Student: The target is Late endosomal/lysosomal adaptor and MAPK and MTOR activator 5, from Hanseniaspora.

Target sequence: MSVDLQQIDLTKLIPHAIGHIAFDENKKIVNCSGIGIERSKNLEEIDQLNDIEVEDNFALIEQGPVKIYIYRNEGQTVAVYSYTGN

Starting antibody Fv, numbered sequentially along each chain: VH: EVQLVESGGGLIQPGGSLRLSCAASGLTLSKYRTSWVRQAPGKGLEWVSVLYPDGETYYAGSVKGRFTISRDNSKNTLYLQMNSLRAEDTAVYYCARRDDDDLKMVWGQGTTVTVSS VL: DIQMTQSPSSLSASVGDRVTITCRASQSIYMLLNWYQQKPGKAPKLLIYAASSLESGVPSRFSGSGSGTDFTLTISSLQPEDFATYYCQQFGASPALTFGPGTKVDIK

Structure prediction before any mutation:
């Protein structure tokens, strides 16, 4: 699947999305929304997202009540944060 | 055990200056978004300023140009420098940080600033 | 730059009434909306976070709903101890951390 990572509507594809970060192969922020605005300011967060290995361009990780859906294609990464709270 | 303790409040005349401090223990303050929130007597809660881990700052329009938020990492302390104080700056000032899940604000006890002529 | 409004600014209700307070954001804040209760002379107390999640120790008569720009706090059966002012707050959707102006709830 090829997605234009300069489009910010990827959050509409993930249930309960609360924000996103998009960055390139050099970890430069392309755009962000919601809690991604705050989280993109944490360099450790970007490094961790970049280091996650994807399978078929995709990964999912959980941090407490938040799921992070990671899509990576041709060096660009989109991380979508989703609230899974009860 | 995490604590945020505000200090530096007091009585000051209009036009004066004060610096508020928020000492943190049990955490490394620079890893968190940190902020000041105030409440004037009989009024609602008002966000004042925020400082992000990367050093970016934001201010409410009512204090922009007069207040400066800063952090001293060696002392694990957040500051609010308040200049050109006005009567309407009279309030309880709280410092706060985000919680570990990034969903809630964790508050200090507050320090009172009274600006009176 | 996210502005928060609340409605109504004040209300009076009887014990047992269902009370509804609304909050509106000037742009989408997703589900990043907290509700606080503040009683006279006390610091604010968190009730609801992430629009609908109940904070520990908060009675189940409190509930939150909504996403995007429109949010609601409901007290299903008002109790005498619910006399307070209620604030919404966007948290995490923008760099500025803005509060609504508050809704004062008086018990008749």
């Amino acid at each position: 699947m090829s997605v234009d990572l300069q489009q910010i509507d990827l959050t509409k594809l993930i249930p309960h999305a609360i924000g996103h970060i998009a960055f390139d192969e050099n970890k430069k922020i392309v755009n962000c929304s919601g809690i991604g605005i705050e989280r993109s300011k944490n360099l450790e967060e970007i490094d961790q997202l970049n280091d996650i290995e994807v399978e078929d361009n995709f990964a999912l990780i959980e941090q407490g009540p938040v799921k992070i859906y990671i899509y990576r294609n041709e060096g660009q990464t989109v991380a979508v944060y989703s609230y899974t709270g009860n | 055990e995490v604590q945020l303790v505000e200090s530096g409040g007091g009585l000051i005349q209009p036009g004066g200056s004060l610096r508020l401090s928020c000492a943190a223990s049990g955490l490394t303050l620079s890893k968190y978004r940190t902020s000041w929130v105030r409440q004037a007597p009989g009024k609602g809660l008002e966000w004042v300023s925020v400082l992000y881990p990367d050093g970016e700052t934001y201010y409410a329009g009512s204090v922009k140009g007069r207040f400066t938020i800063s952090r001293d990492n060696s002392k694990n302390t957040l500051y609010l420098q308040m200049n050109s104080l006005r009567a309407e700056d009279t309030a309880v000032y709280y410092c706060a940080r985000r919680d570990d899940d990034d969903l809630k604000m964790v508050w200090g006890q507050g320090t009172t600033v009274t600006v009176s002529s | 730059d996210i502005q928060m409004t609340q409605s109504p600014s004040s209300l009076s209700a009887s014990v047992g009434d269902r009370v509804t307070i609304t909050c509106r954001a000037s742009q989408s804040i997703y589900m990043l909306l907290n509700w606080y209760q503040q009683k006279p002379g006390k610091a604010p107390k968190l009730l609801i976070y992430a629009a609908s999640s109940l904070e520990s120790g908060v009675p189940s008569r409190f509930s939150g709903s909504g996403s995007g720009t429109d949010f609601t706090l409901t007290i299903s059966s008002l109790q005498p101890e619910d006399f307070a002012t209620y604030y919404c707050q966007q948290f995490g959707a923008s760099p500025a951390l803005t509060f609504g102006p508050g809704t004062k709830v008086d018990i008749k």

Tutor: Every structure and change in binding here comes from a model's predictions and scoring, with nothing measured at the bench.

Student: The first candidate has D to Y at position H:101, in heavy-chain CDR3, and Y to W at position L:30, in light-chain CDR1. How does it fare?

Tutor: It is inferior by the score. In the starting design, H:D101 rests against target P65, while L:Y30 lies on target I18 and G34 and hydrogen-bonds to S33; target residues carry no prefix. The candidate has no reliable predicted placement, so contacts cannot explain the drop.

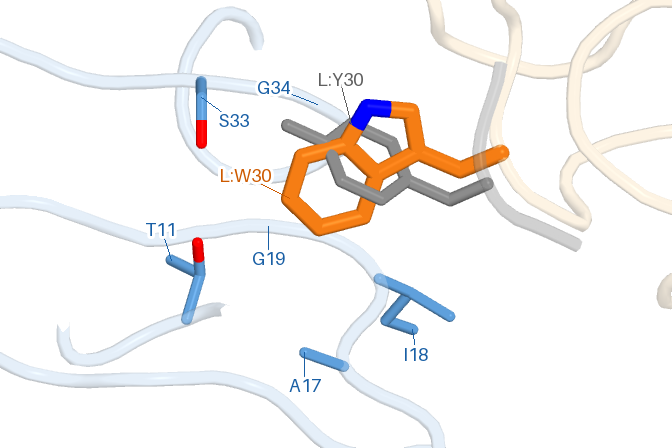
Y to W at position L:30 near target I18, S33 and G34, with the old side chain gray, the new one orange and the target's residues blue. Here and below, any dashes link polar atoms that lie close in one sampled model; the discussion ignores those that don't recur across predictions.

Student: What about L to I at position L:32, in CDR-L1, with G to R at position L:92, in CDR-L3?

Tutor: Computed binding goes down. L:L32 sits against I18, G34 and I35, and L:G92 grazes G34, I35 and E38. Altered branching or a bulky arginine might disturb this largely nonpolar patch, but the new arrangement is too uncertain to tell.

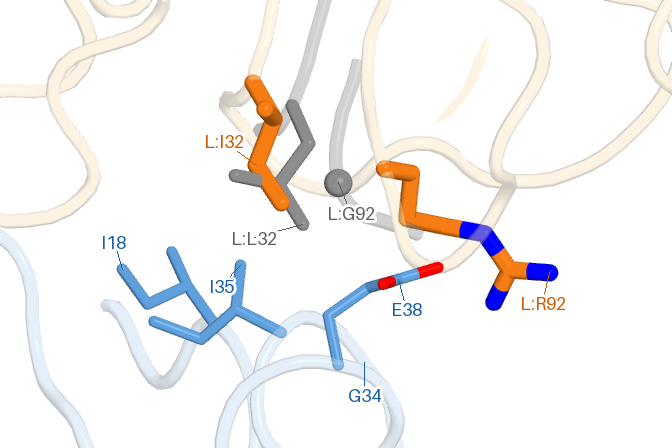
L to I at position L:32 and G to R at position L:92, with target I18, G34, I35 and E38.

Student: And Y to T at position H:58, in CDR-H2, with G to A at position L:92?

Tutor: That pair is expected to hurt. Both original residues only skim the target, H:Y58 at K41. With no trustworthy model of the new complex, the cause stays open.

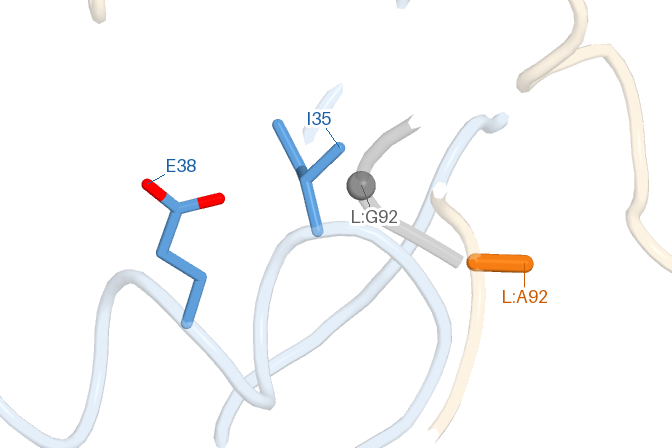
G to A at position L:92, overlaid on the earlier design's pose beside target I35 and E38.

Student: What does E to Q at position H:56, in CDR-H2, do alone?

Tutor: It lowers computed binding, so the starting design remains the incumbent. H:E56 forms a salt bridge with K41. Glutamine is similar in size but neutral, which suggests the charge matters, though its own contacts cannot be dependably modelled.

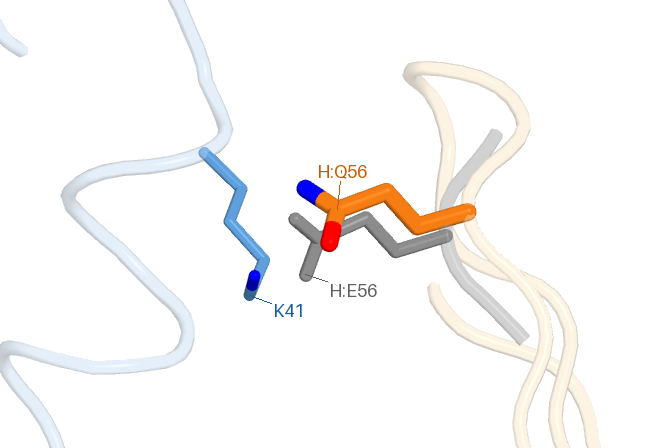
E to Q at position H:56, overlaid on the earlier design's pose beside target K41.

Student: And D to N at position H:54, in the same loop?

Tutor: Computed binding goes up, and this becomes the incumbent. H:D54 simply leans on K41; asparagine keeps that contact and adds a hydrogen bond between their backbones. H:Y58 also gains a hydrogen bond to K41, and H:D100 one to N42. The neutral amide may let the loop settle more favorably.

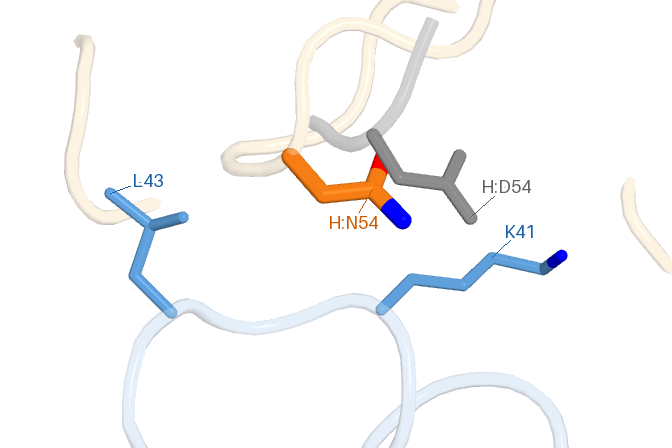
D to N at position H:54, with target K41 and L43.

Student: Next come R to Y at position H:98 and D to S at position H:100, both in CDR-H3.

Tutor: This candidate is far superior by the score, and both substitutions carry forward. Tyrosine lies against E38, as arginine does in the outgoing incumbent. Serine keeps aspartate's packing and backbone hydrogen bond with R39, gives up the bond to N42 and reaches I35. A small neutral residue may suit that nonpolar neighbor, but the credit cannot be divided. The gain comes despite lost hydrogen bonds from H:Y52 to E38 and H:Y58 to K41, and lost contact between L:M31 and target H16.

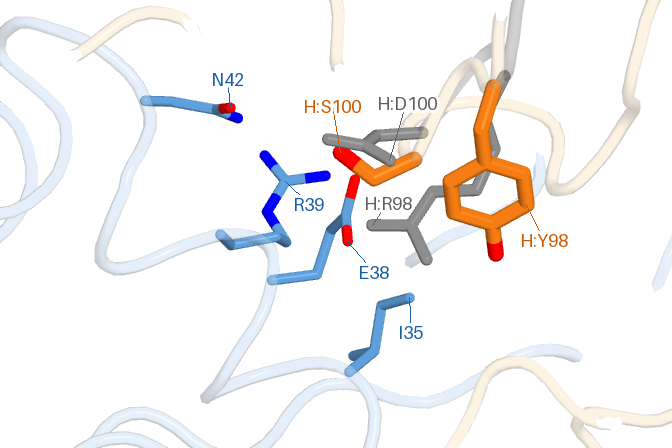
R to Y at position H:98 and D to S at position H:100, with target I35, E38, R39 and N42.

Student: What happens with R to A at position H:33, in CDR-H1, and S to D at position L:53, in CDR-L2?

Tutor: Together they are expected to help, and both join the incumbent. Alanine still touches E38 but loses arginine's salt bridge. Aspartate retains serine's hydrogen bond to Y83 and also presses against that residue, while L:Y30 picks up T11. The salt bridge seems dispensable here, although either substitution could drive the gain.

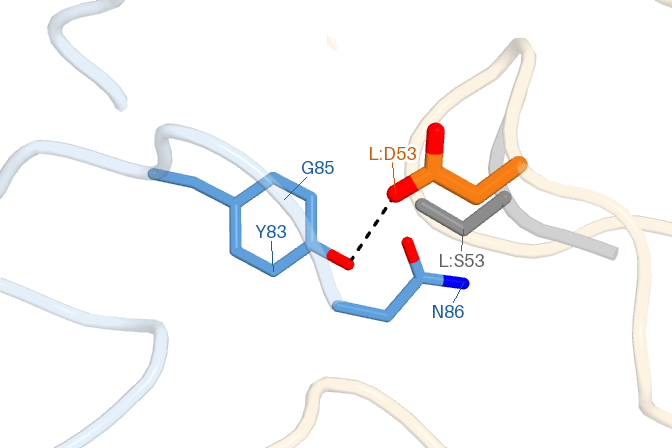
S to D at position L:53, with target Y83, G85 and N86.

Student: How about D to N at position H:101 with G to S at position L:92?

Tutor: Computed binding is about level, so neither is kept. H:D101 by now forms a salt bridge with R39, which asparagine replaces with a hydrogen bond, perhaps an adequate stand-in. Serine, like glycine, only brushes G34 and I37.

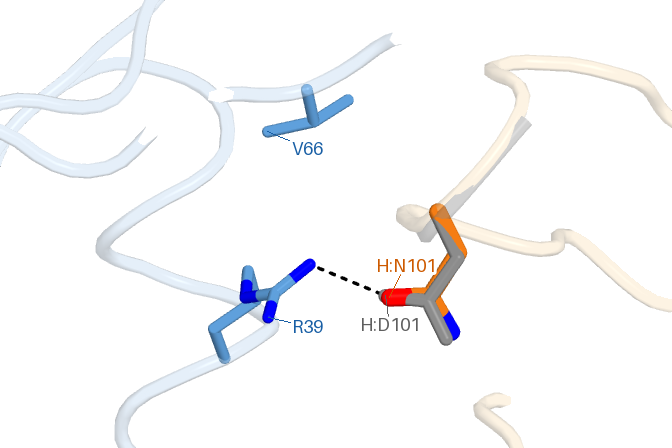
D to N at position H:101, with target R39 and V66.

Student: And Y to W at position H:58?

Tutor: By the score, it is inferior to the incumbent. Tyrosine rests on K41, whereas tryptophan hardly reaches it. H:P53 gains contact with K41, but H:S100 loses I35, so the larger ring may shift the fit.

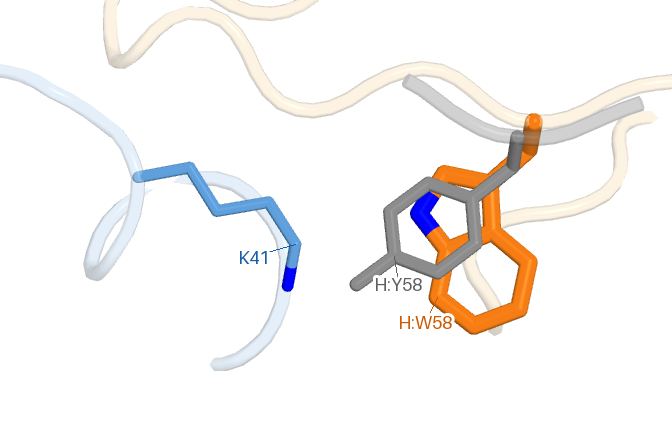
Y to W at position H:58, with target K41.

Student: What of S to P at position L:94, in CDR-L3?

Tutor: The score hardly moves, and the incumbent stands. Proline turns a glancing contact with I37 into real packing, but H:E56 stops packing against K41, and L:Y30 against T11 and G19. These effects may cancel.

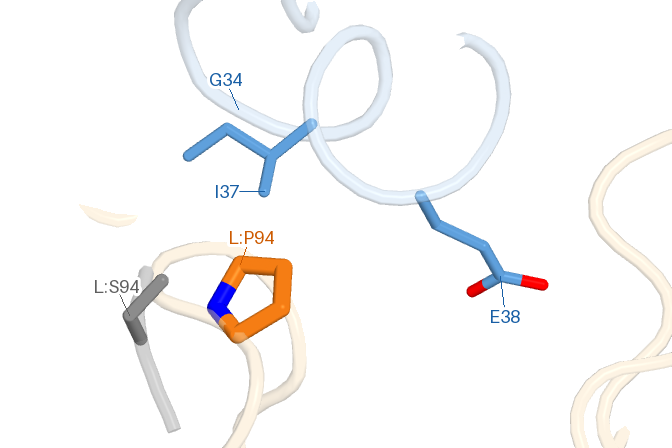
S to P at position L:94, with target G34, I37 and E38.

Student: And G to P at position L:92?

Tutor: Computed binding goes up, giving a new incumbent. Where glycine merely grazes G34 and I37, proline nestles against the helical residues I35 and E38, and L:P95 now meets I37. Its compact ring plausibly fills space while stiffening the loop.

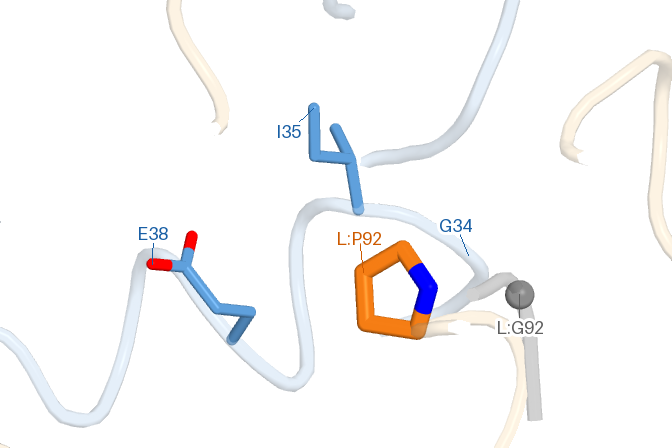
G to P at position L:92, with target G34, I35 and E38.

Student: The next candidate combines S to W at position H:100 with D to Q at position L:53.

Tutor: It is expected to hurt badly. In the incumbent, H:S100 hydrogen-bonds to E38 and R39; tryptophan lies against both but keeps only the backbone bond to R39. Glutamine touches Y83 without aspartate's hydrogen bond. H:Y98 also loses its packing with E38, and L:Y30 its bond to S33. Lost polar contacts at either substituted site could be responsible.

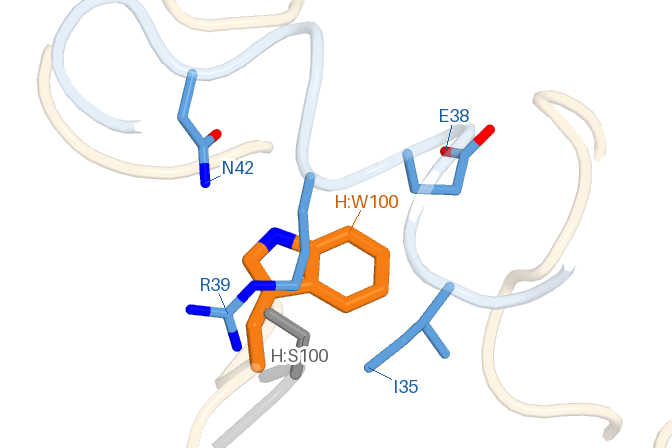
S to W at position H:100, with target I35, E38, R39 and N42.

Student: What does Y to V at position H:52, in CDR-H2, do?

Tutor: Computed binding goes down sharply. Tyrosine spans E38 and K41, while valine reaches only K41. H:E56 loses its packing there too, and a new hydrogen bond from H:Y58 to K41 does not compensate. The ring's reach appears important.

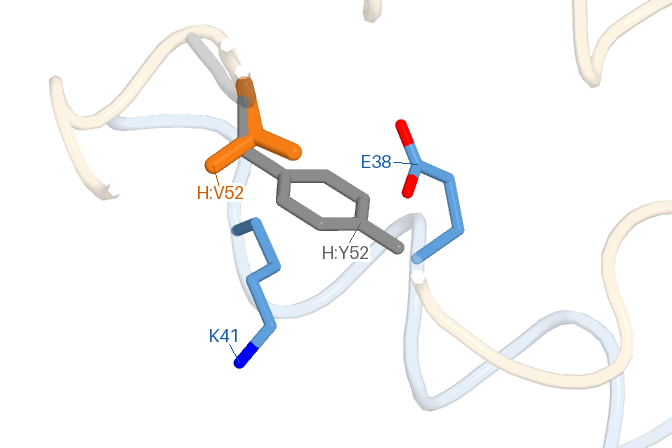
Y to V at position H:52, with target E38 and K41.

Student: And Y to N at position H:52, together with D to H at position H:101?

Tutor: That is far inferior by the score. Asparagine also keeps K41 and misses E38, and histidine trades the R39 salt bridge for faint contacts with R39, Q63, P65 and V66. This fits the valine result, though the two effects cannot be separated.

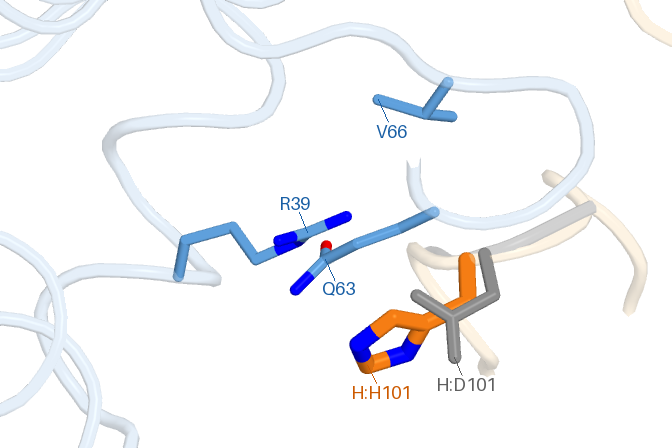
D to H at position H:101, with target R39, Q63 and V66.

Student: What about Y to N at position H:98 with P to K at position L:92?

Tutor: A large drop in computed binding follows. Asparagine scarcely meets E38, and lysine lies on G34 instead of I35 and E38. H:S100 also loses hydrogen bonds to E38 and R39. Both substitutions thin the packing around E38, a plausible shared cause.

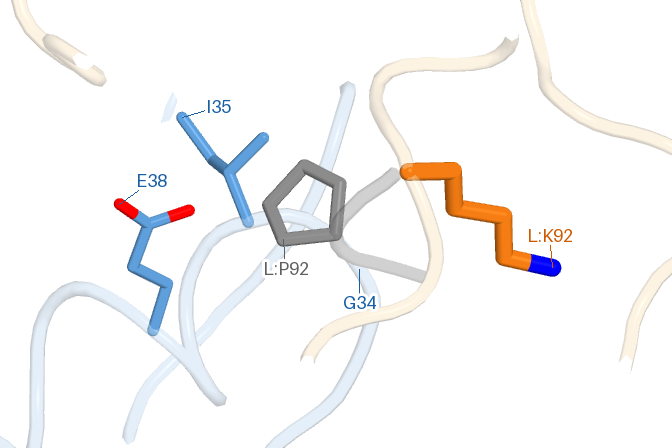
P to K at position L:92, with target G34, I35 and E38.

Student: How does Y to E at position H:52 compare with the incumbent?

Tutor: It is expected to hurt. Glutamate forms a salt bridge with K41, but replaces tyrosine's packing against E38 with a nearby like charge. The bridge may explain why the loss is milder than with valine.

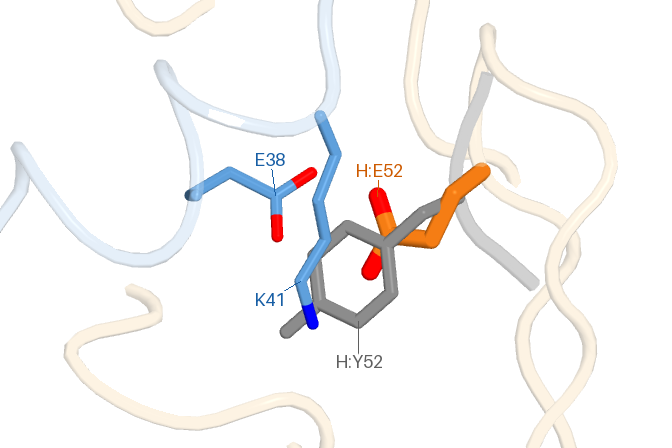
Y to E at position H:52, with target E38 and K41.

Student: And Y to V at position H:98 with D to E at position L:53?

Tutor: Computed binding goes down. Valine still contacts E38, and glutamate still contacts Y83, but the hydrogen bond to Y83 disappears, as does H:S100's packing against R39. Glutamate, like glutamine, may be too long for that bond, though neither appears alone.

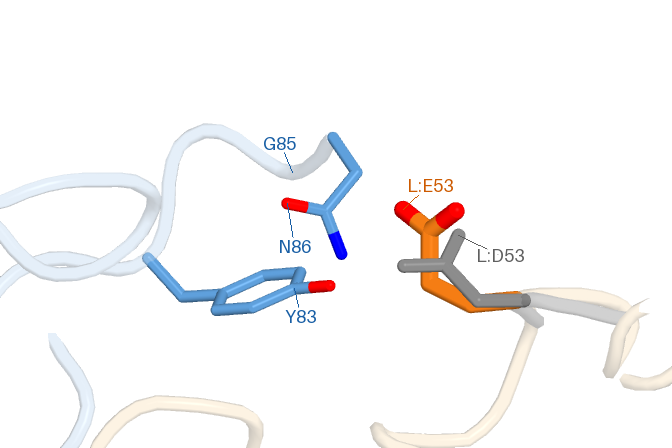
D to E at position L:53, with target Y83, G85 and N86.

Student: What does Y to W at position H:58 do in the present incumbent?

Tutor: It roughly ties by the score and is not adopted. Tryptophan again loosens the contact with K41, but this time H:S100 keeps I35. The cost of this substitution seems to depend on its background, which now includes L:P92.

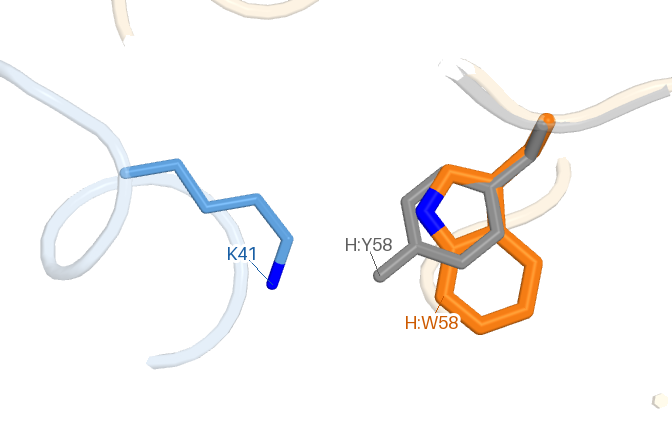
Y to W at position H:58, beside target K41.

Student: Which design is best overall?

Tutor: The incumbent carrying H:A33, H:N54, H:Y98, H:S100, L:D53 and L:P92. It is far superior to the start by the score, and its interface is confidently predicted.

Its sequence is: VH: EVQLVESGGGLIQPGGSLRLSCAASGLTLSKYATSWVRQAPGKGLEWVSVLYPNGETYYAGSVKGRFTISRDNSKNTLYLQMNSLRAEDTAVYYCARYDSDDLKMVWGQGTTVTVSS VL: DIQMTQSPSSLSASVGDRVTITCRASQSIYMLLNWYQQKPGKAPKLLIYAASDLESGVPSRFSGSGSGTDFTLTISSLQPEDFATYYCQQFPASPALTFGPGTKVDIK

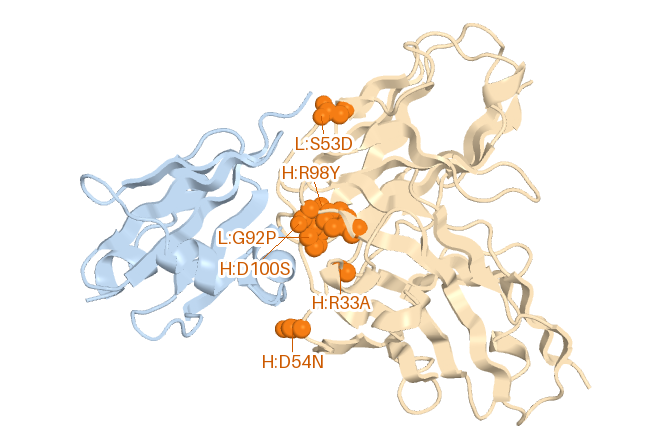
The whole final complex, with the target pale blue, the binder pale orange and side chains that differ from the start as orange spheres.

Student: So what does this target want from a binder?

Tutor: The predictions favor close packing and hydrogen bonds around I35, E38, R39 and K41. Single substitutions give the clearest evidence: tyrosine at H:52 spanning E38 and K41, neutral asparagine at H:54, an acid at H:56 paired with K41, and proline at L:92 against I35 and E38.

Paired substitutions suggest, less firmly, tyrosine at H:98, a small hydrogen-bonding residue at H:100, an acid or amide at H:101 facing R39, and a short polar side chain at L:53 for Y83. L:Y30 and L:L32 cover the patch around I18 and G34, and the predictions favor leaving them alone.

They disfavor shrinking or charging H:52 and neutralizing H:56. Bulk at H:100, rings at H:101, longer side chains at L:53 and long basic residues at L:92 also accompany lower computed binding, although each appears only alongside another substitution.